Tuning a nanobody against Mycobacterium tuberculosis Rv2669

The starting design is a 118-residue nanobody that sits against a patch of helices and loop on Rv2669, an uncharacterized N-acetyltransferase. Every structure here is a prediction, and every effect on binding is computed from it rather than measured.

Target: MTDADELAAVAARTFPLACPPAVAPEHIASFVDANLSSARFAEYLTDPRRAILTARHDGRIVGYAMLIRGDDRDVELSKLYLLPGYHGTGAAAALMHKVLATAADWGALRVWLGVNQKNQRAQRFYAKTGFKINGTRTFRLGAHHENDYVMVRELV

Starting nanobody: QVQLQESGGGLVQAGGSLRLSCAASAAITDDVYVGWYRQAPGKERAAAAAAYGRDYPTAADSVKGRFTISRDNAKNTVYLQMNSLKPEDTAVYYCAALSFSGGPKVYWGQGTQVTVSS

Numbering is sequential along each chain, with no antibody scheme. The nanobody's CDR1 and CDR2 meet the target's Arg13, Pro16 and Leu17, while CDR3 covers a stretch from Ala12 to Asp33. Framework residues reach the target's Pro21, Pro25 and Glu26. Each round makes several swaps in the parent sequence, the best design so far. Swapped residues are always the nanobody's, and the residues they touch are the target's.

1. What do Y56W, A59S, L98K and F100N do? In CDR2, Tyr56 has no lasting contact and Ala59 grazes Pro21. In CDR3, Leu98 lies against Ile28 and Ala29, and Phe100 against Ala12, Pro16 and Val32. Result: predicted binding is far worse, with no reliable pose. Putting two polar side chains on a hydrophobic patch is the likely cost.

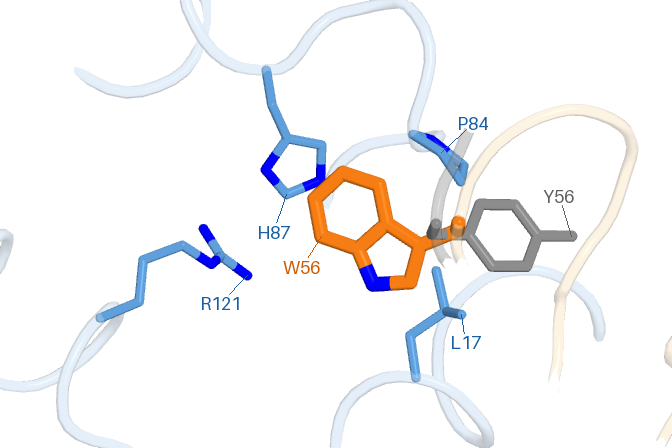
Y56W overlaid on the parent's pose near target Leu17 and Pro84, with old side chains gray, new ones orange and target residues blue. Throughout, dashed lines are the polar contacts of just the one model drawn; the description keeps to bonds found in a majority of the models.

2. How about Y52F, R54P, T58D and S101P? Tyr52 rests on Arg13, Pro16 and Leu17, Thr58 brushes Pro21, and Arg54 and Ser101 have no steady partner. Result: this design is predicted to bind better and becomes the parent sequence. Phe52 only skims Leu17, but Pro54 meets Arg121, and the nanobody's Asp55 gains a hydrogen bond to Asn119. Removing a positive charge near Arg121 may help.

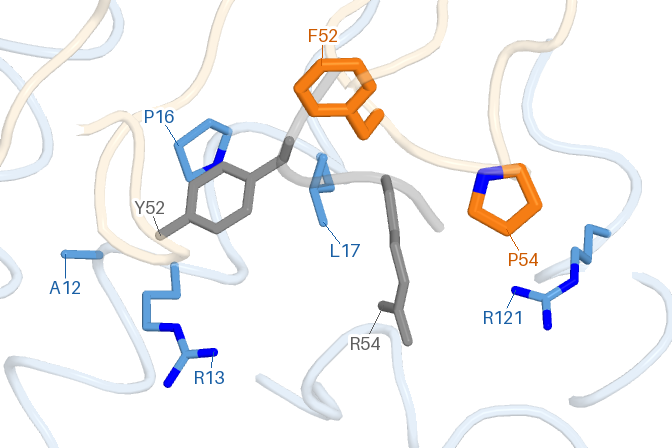
Y52F and R54P with target Arg13, Pro16, Leu17 and Arg121.

3. What happens with P54E, P57T, D58Y and V106P? Pro54 touches Arg121, Pro57 has no regular contact, Asp58 grazes Pro21, and CDR3's Val106 sits on Pro25 and Glu26. Result: the variant is expected to bind far worse, and its placement is uncertain. Proline at 106 removes a backbone NH and might distort the loop's base.

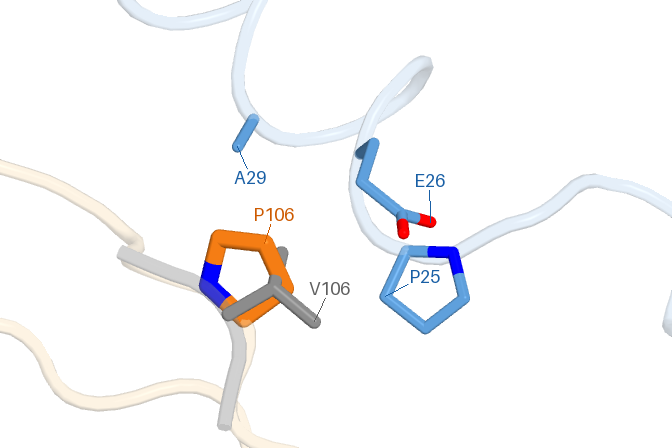
V106P with target Pro25, Glu26 and Ala29.

4. Where do Y33F, A50R, F52L and P104F lead? CDR1's Tyr33 hydrogen-bonds to Arg13's backbone and leans on Arg13 and Leu17. Ala50 brushes Pro21, Phe52 skims Leu17, and Pro104 covers Ala29, Val32 and Asp33. Result: modelled binding is worse. The pose moves, Arg50 bonds to the backbone of Pro16 and Cys19, and Phe104 misses Ala29. The nanobody's Asp55 loses its Asn119 bond and a salt bridge to Arg121, which may outweigh the gains.

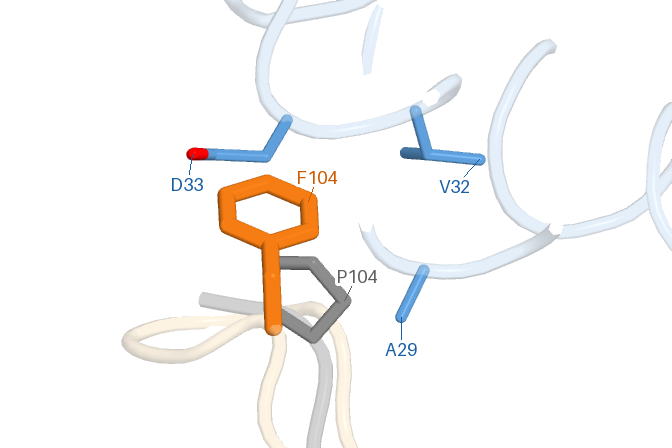
P104F with target Ala29, Val32 and Asp33.

5. And Y33W, F52Y and P54E? Tyr33 holds Arg13 and Leu17, Phe52 is at the edge of Leu17, and Pro54 meets Arg121. Result: the trio is predicted to bind worse. Both new rings settle on Pro16, while Glu54 finds no steady partner. Losing the Arg121 contact and the nanobody's Asp55 bond to Asn119 may contribute.

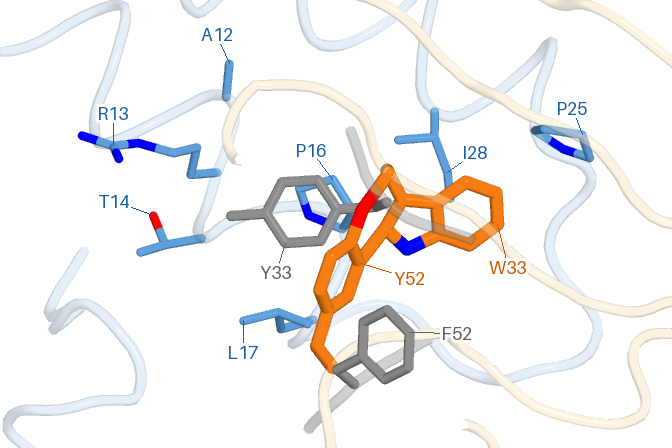
Y33W and F52Y with target Arg13, Pro16 and Leu17.

6. What comes of Y33G, Y56K, L98Q and V106P? Tyr33 bonds to Arg13, and in this parent Tyr56 spans Ala18 through Pro21 plus Asn116, Lys118 and Asn119. Leu98 touches Pro16, Ile28 and Ala29, and Val106 touches Pro25 and Glu26. Result: no trustworthy pose emerges, and computed binding is far worse. Two rings and a leucine go at once, probably stripping away too much nonpolar surface.

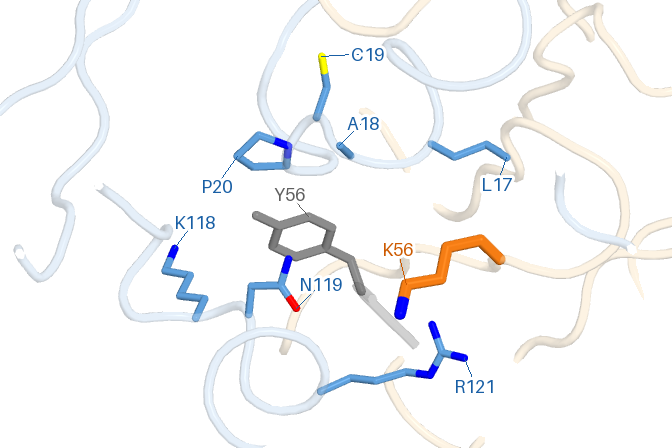
Y56K overlaid on the parent's pose near target Cys19, Pro20 and Lys118.

7. How do Y56A, D58S and A59D fare in CDR2? Tyr56 spreads across the target's loop around Pro20, while Asp58 and Ala59 just reach Pro21. Result: the prediction is for worse binding. Ala56 merely brushes Leu17, and the other two still graze Pro21. A methyl group probably cannot replace the ring's broad contact.

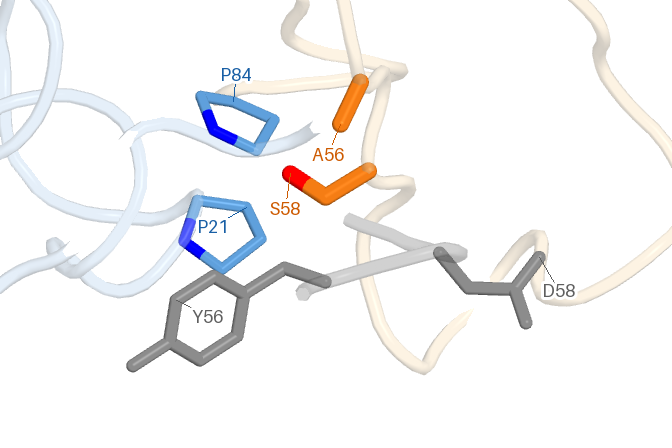
Y56A and D58S near target Pro21 and Pro84, with the parent overlaid on the new pose.

8. What about D30E, G53D, F100R and V106I? Asp30 forms a salt bridge with Arg13, and Gly53 skims Leu17. Phe100 covers Ala12, Pro16 and Val32, and Val106 covers Pro25 and Glu26. Result: binding is expected to be far worse, with no dependable pose. Two swaps are conservative, so suspicion falls on the charges introduced at 53 and 100, beside nonpolar surface.

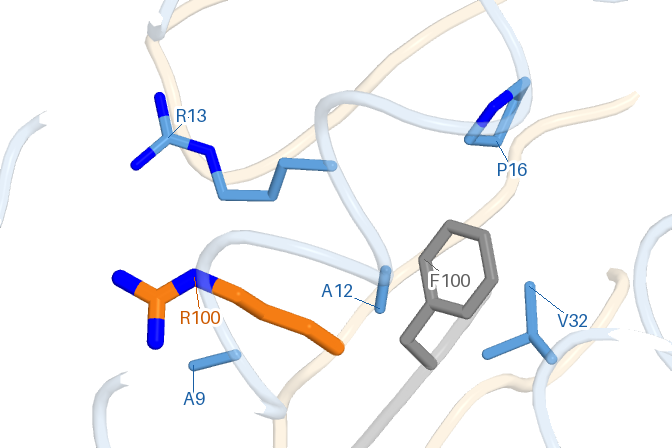
F100R with target Ala12, Arg13, Pro16 and Val32.

9. What follows from Y33N, G53A and P104A? Tyr33 bonds to Arg13's backbone, Gly53 grazes Leu17, and Pro104 lies on Ala29, Val32 and Asp33. Result: this version is predicted to bind worse. Asn33 bonds to Pro16's backbone and Ala53 reaches Pro21, but Ala104 leaves its helix for faint contact with Ala12 and Pro16. The lost packing may count for more than the new contacts.

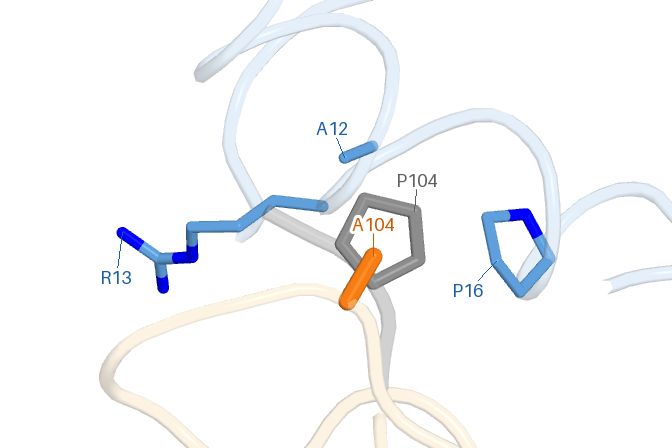
P104A near target Ala12, Arg13 and Pro16, with the parent overlaid on the new pose.

10. How do G53M, D55S, A59F and V106K play out? Gly53 and Ala59 lightly touch Leu17 and Pro21 respectively. Asp55 bonds to Asn119 and pairs with Arg121, and Val106 rests on Pro25 and Glu26. Result: modelled binding is far worse, and the nanobody has no clear placement. Added bulk and the loss of Asp55's charge are both plausible causes.

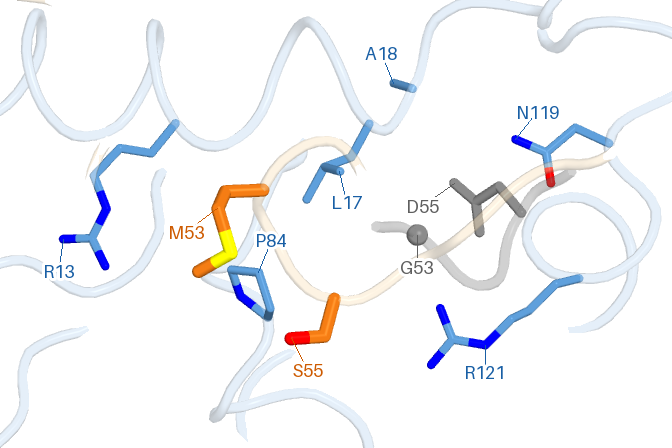
D55S and G53M overlaid on the parent's pose near target Leu17, Asn119 and Arg121.

11. What is the effect of Y33S, Y56V, F100W and P104R? Tyr33 holds Arg13 and Leu17, Tyr56 the loop around Pro20, Phe100 the patch around Pro16, and Pro104 the helix around Val32. Result: the design is predicted to bind far worse and lacks a credible pose. Four packing sites change together, so none can be singled out.

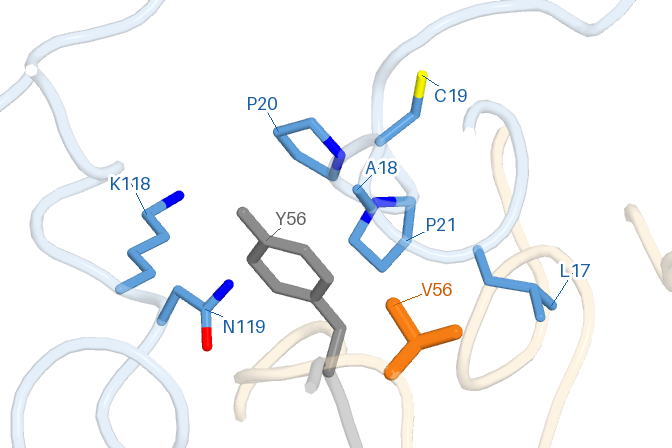
Y56V overlaid on the parent's pose near target Cys19, Pro20 and Pro21.

12. Where do Y33W, P57A and S99T take things? Tyr33 touches Arg13 and Leu17, while Pro57 and Ser99 make no lasting contact. Result: predicted binding is better, and this becomes the parent sequence. The pose shifts, with Trp33 against Pro16, Cys19 and Ile28, and the nanobody's Phe52 on Arg13 and Leu17. Ala57 and Thr99 remain off the target. The extra packing may offset the loss of the nanobody's Asp55 bond to Asn119. Trp33 also appears in round 5, so its value seems to depend on the accompanying swaps.

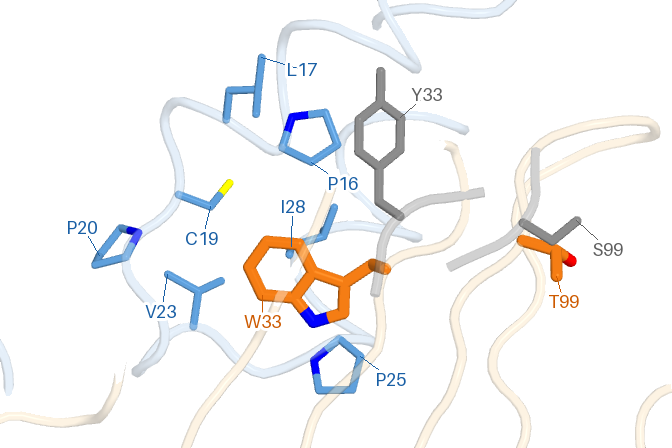
Y33W and S99T with target Pro16, Cys19 and Ile28.

13. What do D58S, A96Q, P104A and V106P bring? Asp58 now rests on Pro21, and Ala96 grazes Pro25. Pro104 and Val106 line the helical stretch from Pro25 to Asp33. Result: computed binding is far worse, with the pose unresolved. Changing both 104 and 106 plausibly loosens CDR3's hold.

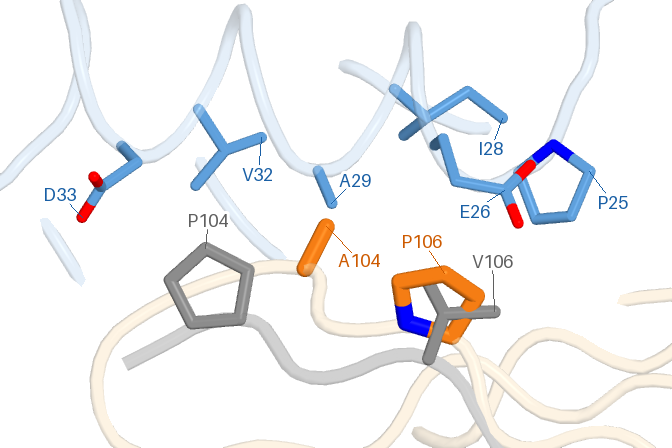
P104A and V106P overlaid on the parent's pose near target Pro25, Glu26, Ala29 and Val32.

14. How about D31Q, Y56V and F100W? Asp31 touches Arg13, Tyr56 now lies on Leu17 and hydrogen-bonds to Cys19's backbone, and Phe100 covers Ala12, Pro16 and Val32. Result: the set is expected to bind far worse. Gln31 stays on Arg13, but Val56 has no steady contact and Trp100 loses Pro16. Valine seems too short here, and the larger ring may fit poorly.

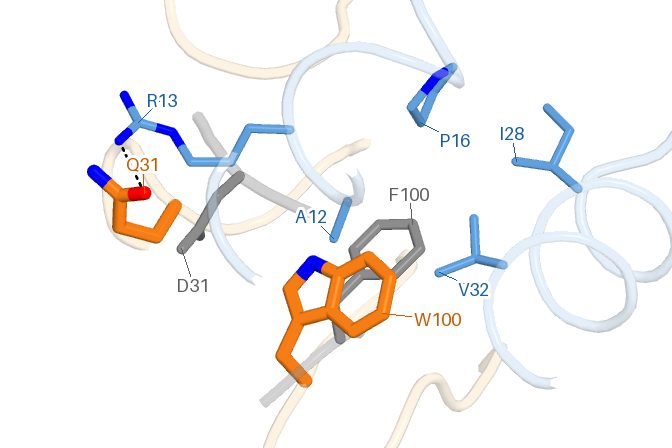
F100W and D31Q with target Ala12, Arg13, Pro16 and Val32.

15. What happens with F52G, Y56F, A59G and F100L? Phe52 covers Arg13, Pro16 and Leu17, Tyr56 bonds to Cys19, Ala59 brushes Pro21, and Phe100 sits among Ala12, Pro16 and Val32. Result: the prediction is for far worse binding. In a shifted pose, Phe56 makes broad contact around Pro20, yet Gly52 only skims Leu17 and Leu100 has no firm partner. Losing both rings around Pro16 is the likely problem.

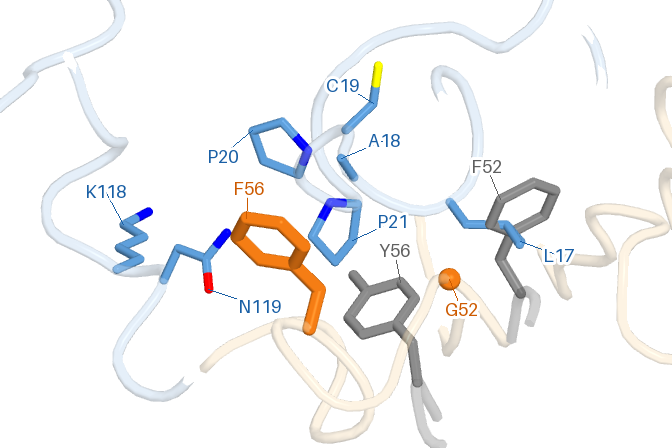
Y56F and F52G near target Leu17, Cys19 and Pro20, with the parent overlaid on the new pose.

16. And D31E, F52V and Y56V? Asp31 meets Arg13, Phe52 spans Arg13, Pro16 and Leu17, and Tyr56 holds Leu17 and Cys19. Result: this variant is predicted to bind far worse, without a convincing pose. Two valines probably cannot fill the space of two rings.

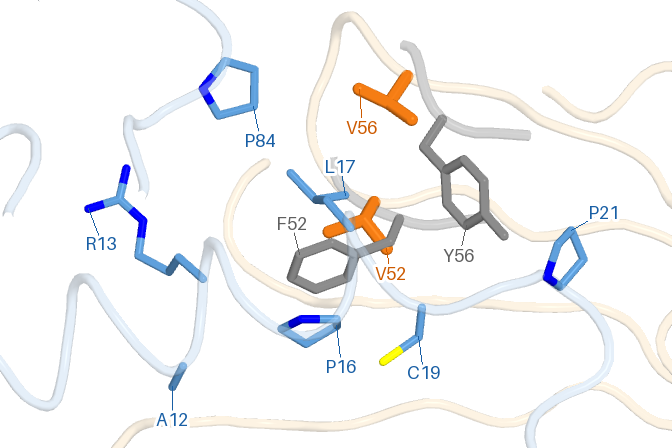
Y56V and F52V with target Arg13, Pro16, Leu17 and Cys19.

17. What comes of W33G, A50K and F52I? Trp33 lies against Pro16, Cys19 and Ile28, Ala50 against Pro21, and Phe52 against Arg13, Pro16 and Leu17. Result: no settled pose appears, and modelled binding is far worse. Glycine likely leaves a hollow, while lysine may crowd Pro21.

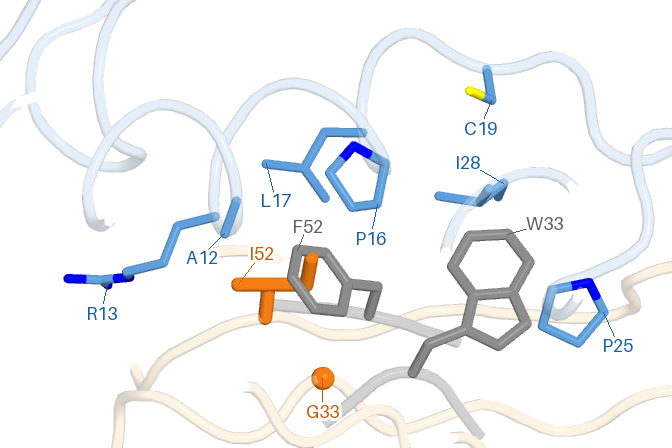
F52I and W33G with target Pro16, Leu17, Cys19 and Ile28.

18. How do P54E, Y56F and D58L fare? Pro54 now touches Pro84, Tyr56 rests on Leu17 and bonds to Cys19's backbone, and Asp58 meets Pro21. Result: binding is expected to be far worse. The pose moves, Phe56 and Leu58 gather on Leu17, and Glu54 has no stable contact. The nanobody's Trp33 loses Cys19 and Ile28, so Tyr56's missing hydroxyl may have helped hold the parent's arrangement.

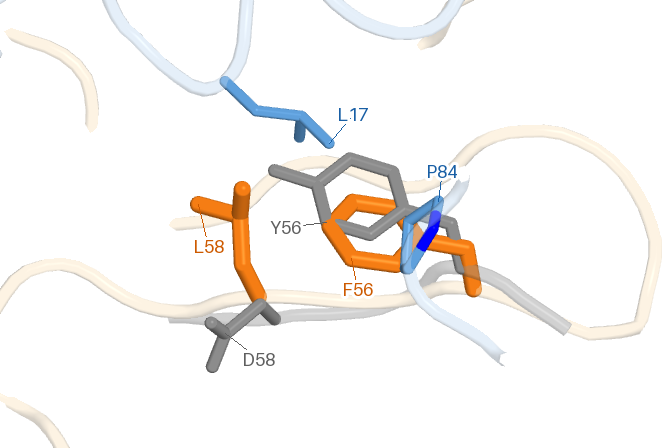
Y56F and D58L near target Leu17 and Pro84, with the parent overlaid on the new pose.

The best design is the one from round 12. It carries Y33W, Y52F, R54P, P57A, T58D, S99T and S101P, has a confidently modelled interface, and is predicted to bind far better than the start.

Final nanobody: QVQLQESGGGLVQAGGSLRLSCAASAAITDDVWVGWYRQAPGKERAAAAAAFGPDYADAADSVKGRFTISRDNAKNTVYLQMNSLKPEDTAVYYCAALTFPGGPKVYWGQGTQVTVSS

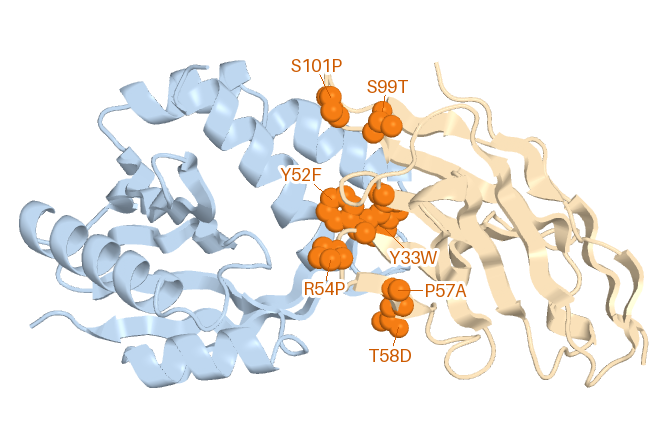
The final complex, with the target pale blue, the nanobody pale orange and side chains that differ from the start as orange spheres.

So what does this target want? No swap is tested alone, so these are patterns. The predictions favor aromatic rings around the target's Pro16 and Leu17, supplied by the nanobody's Trp33, Phe52, Tyr56 and Phe100, with Tyr56 also bonding to the backbone of the target's Cys19. They favor compact nonpolar side chains, the nanobody's Leu98, Pro104 and Val106, along the target's Pro25 to Asp33. The nanobody's Tyr37 and Trp108, never varied, complete that edge at the target's Pro25 and Glu26.

The predictions argue against shrinking those rings or putting charges on the hydrophobic patch. Every variant that changes the nanobody's Tyr56, Leu98, Phe100, Pro104 or Val106 is predicted to bind worse than its parent.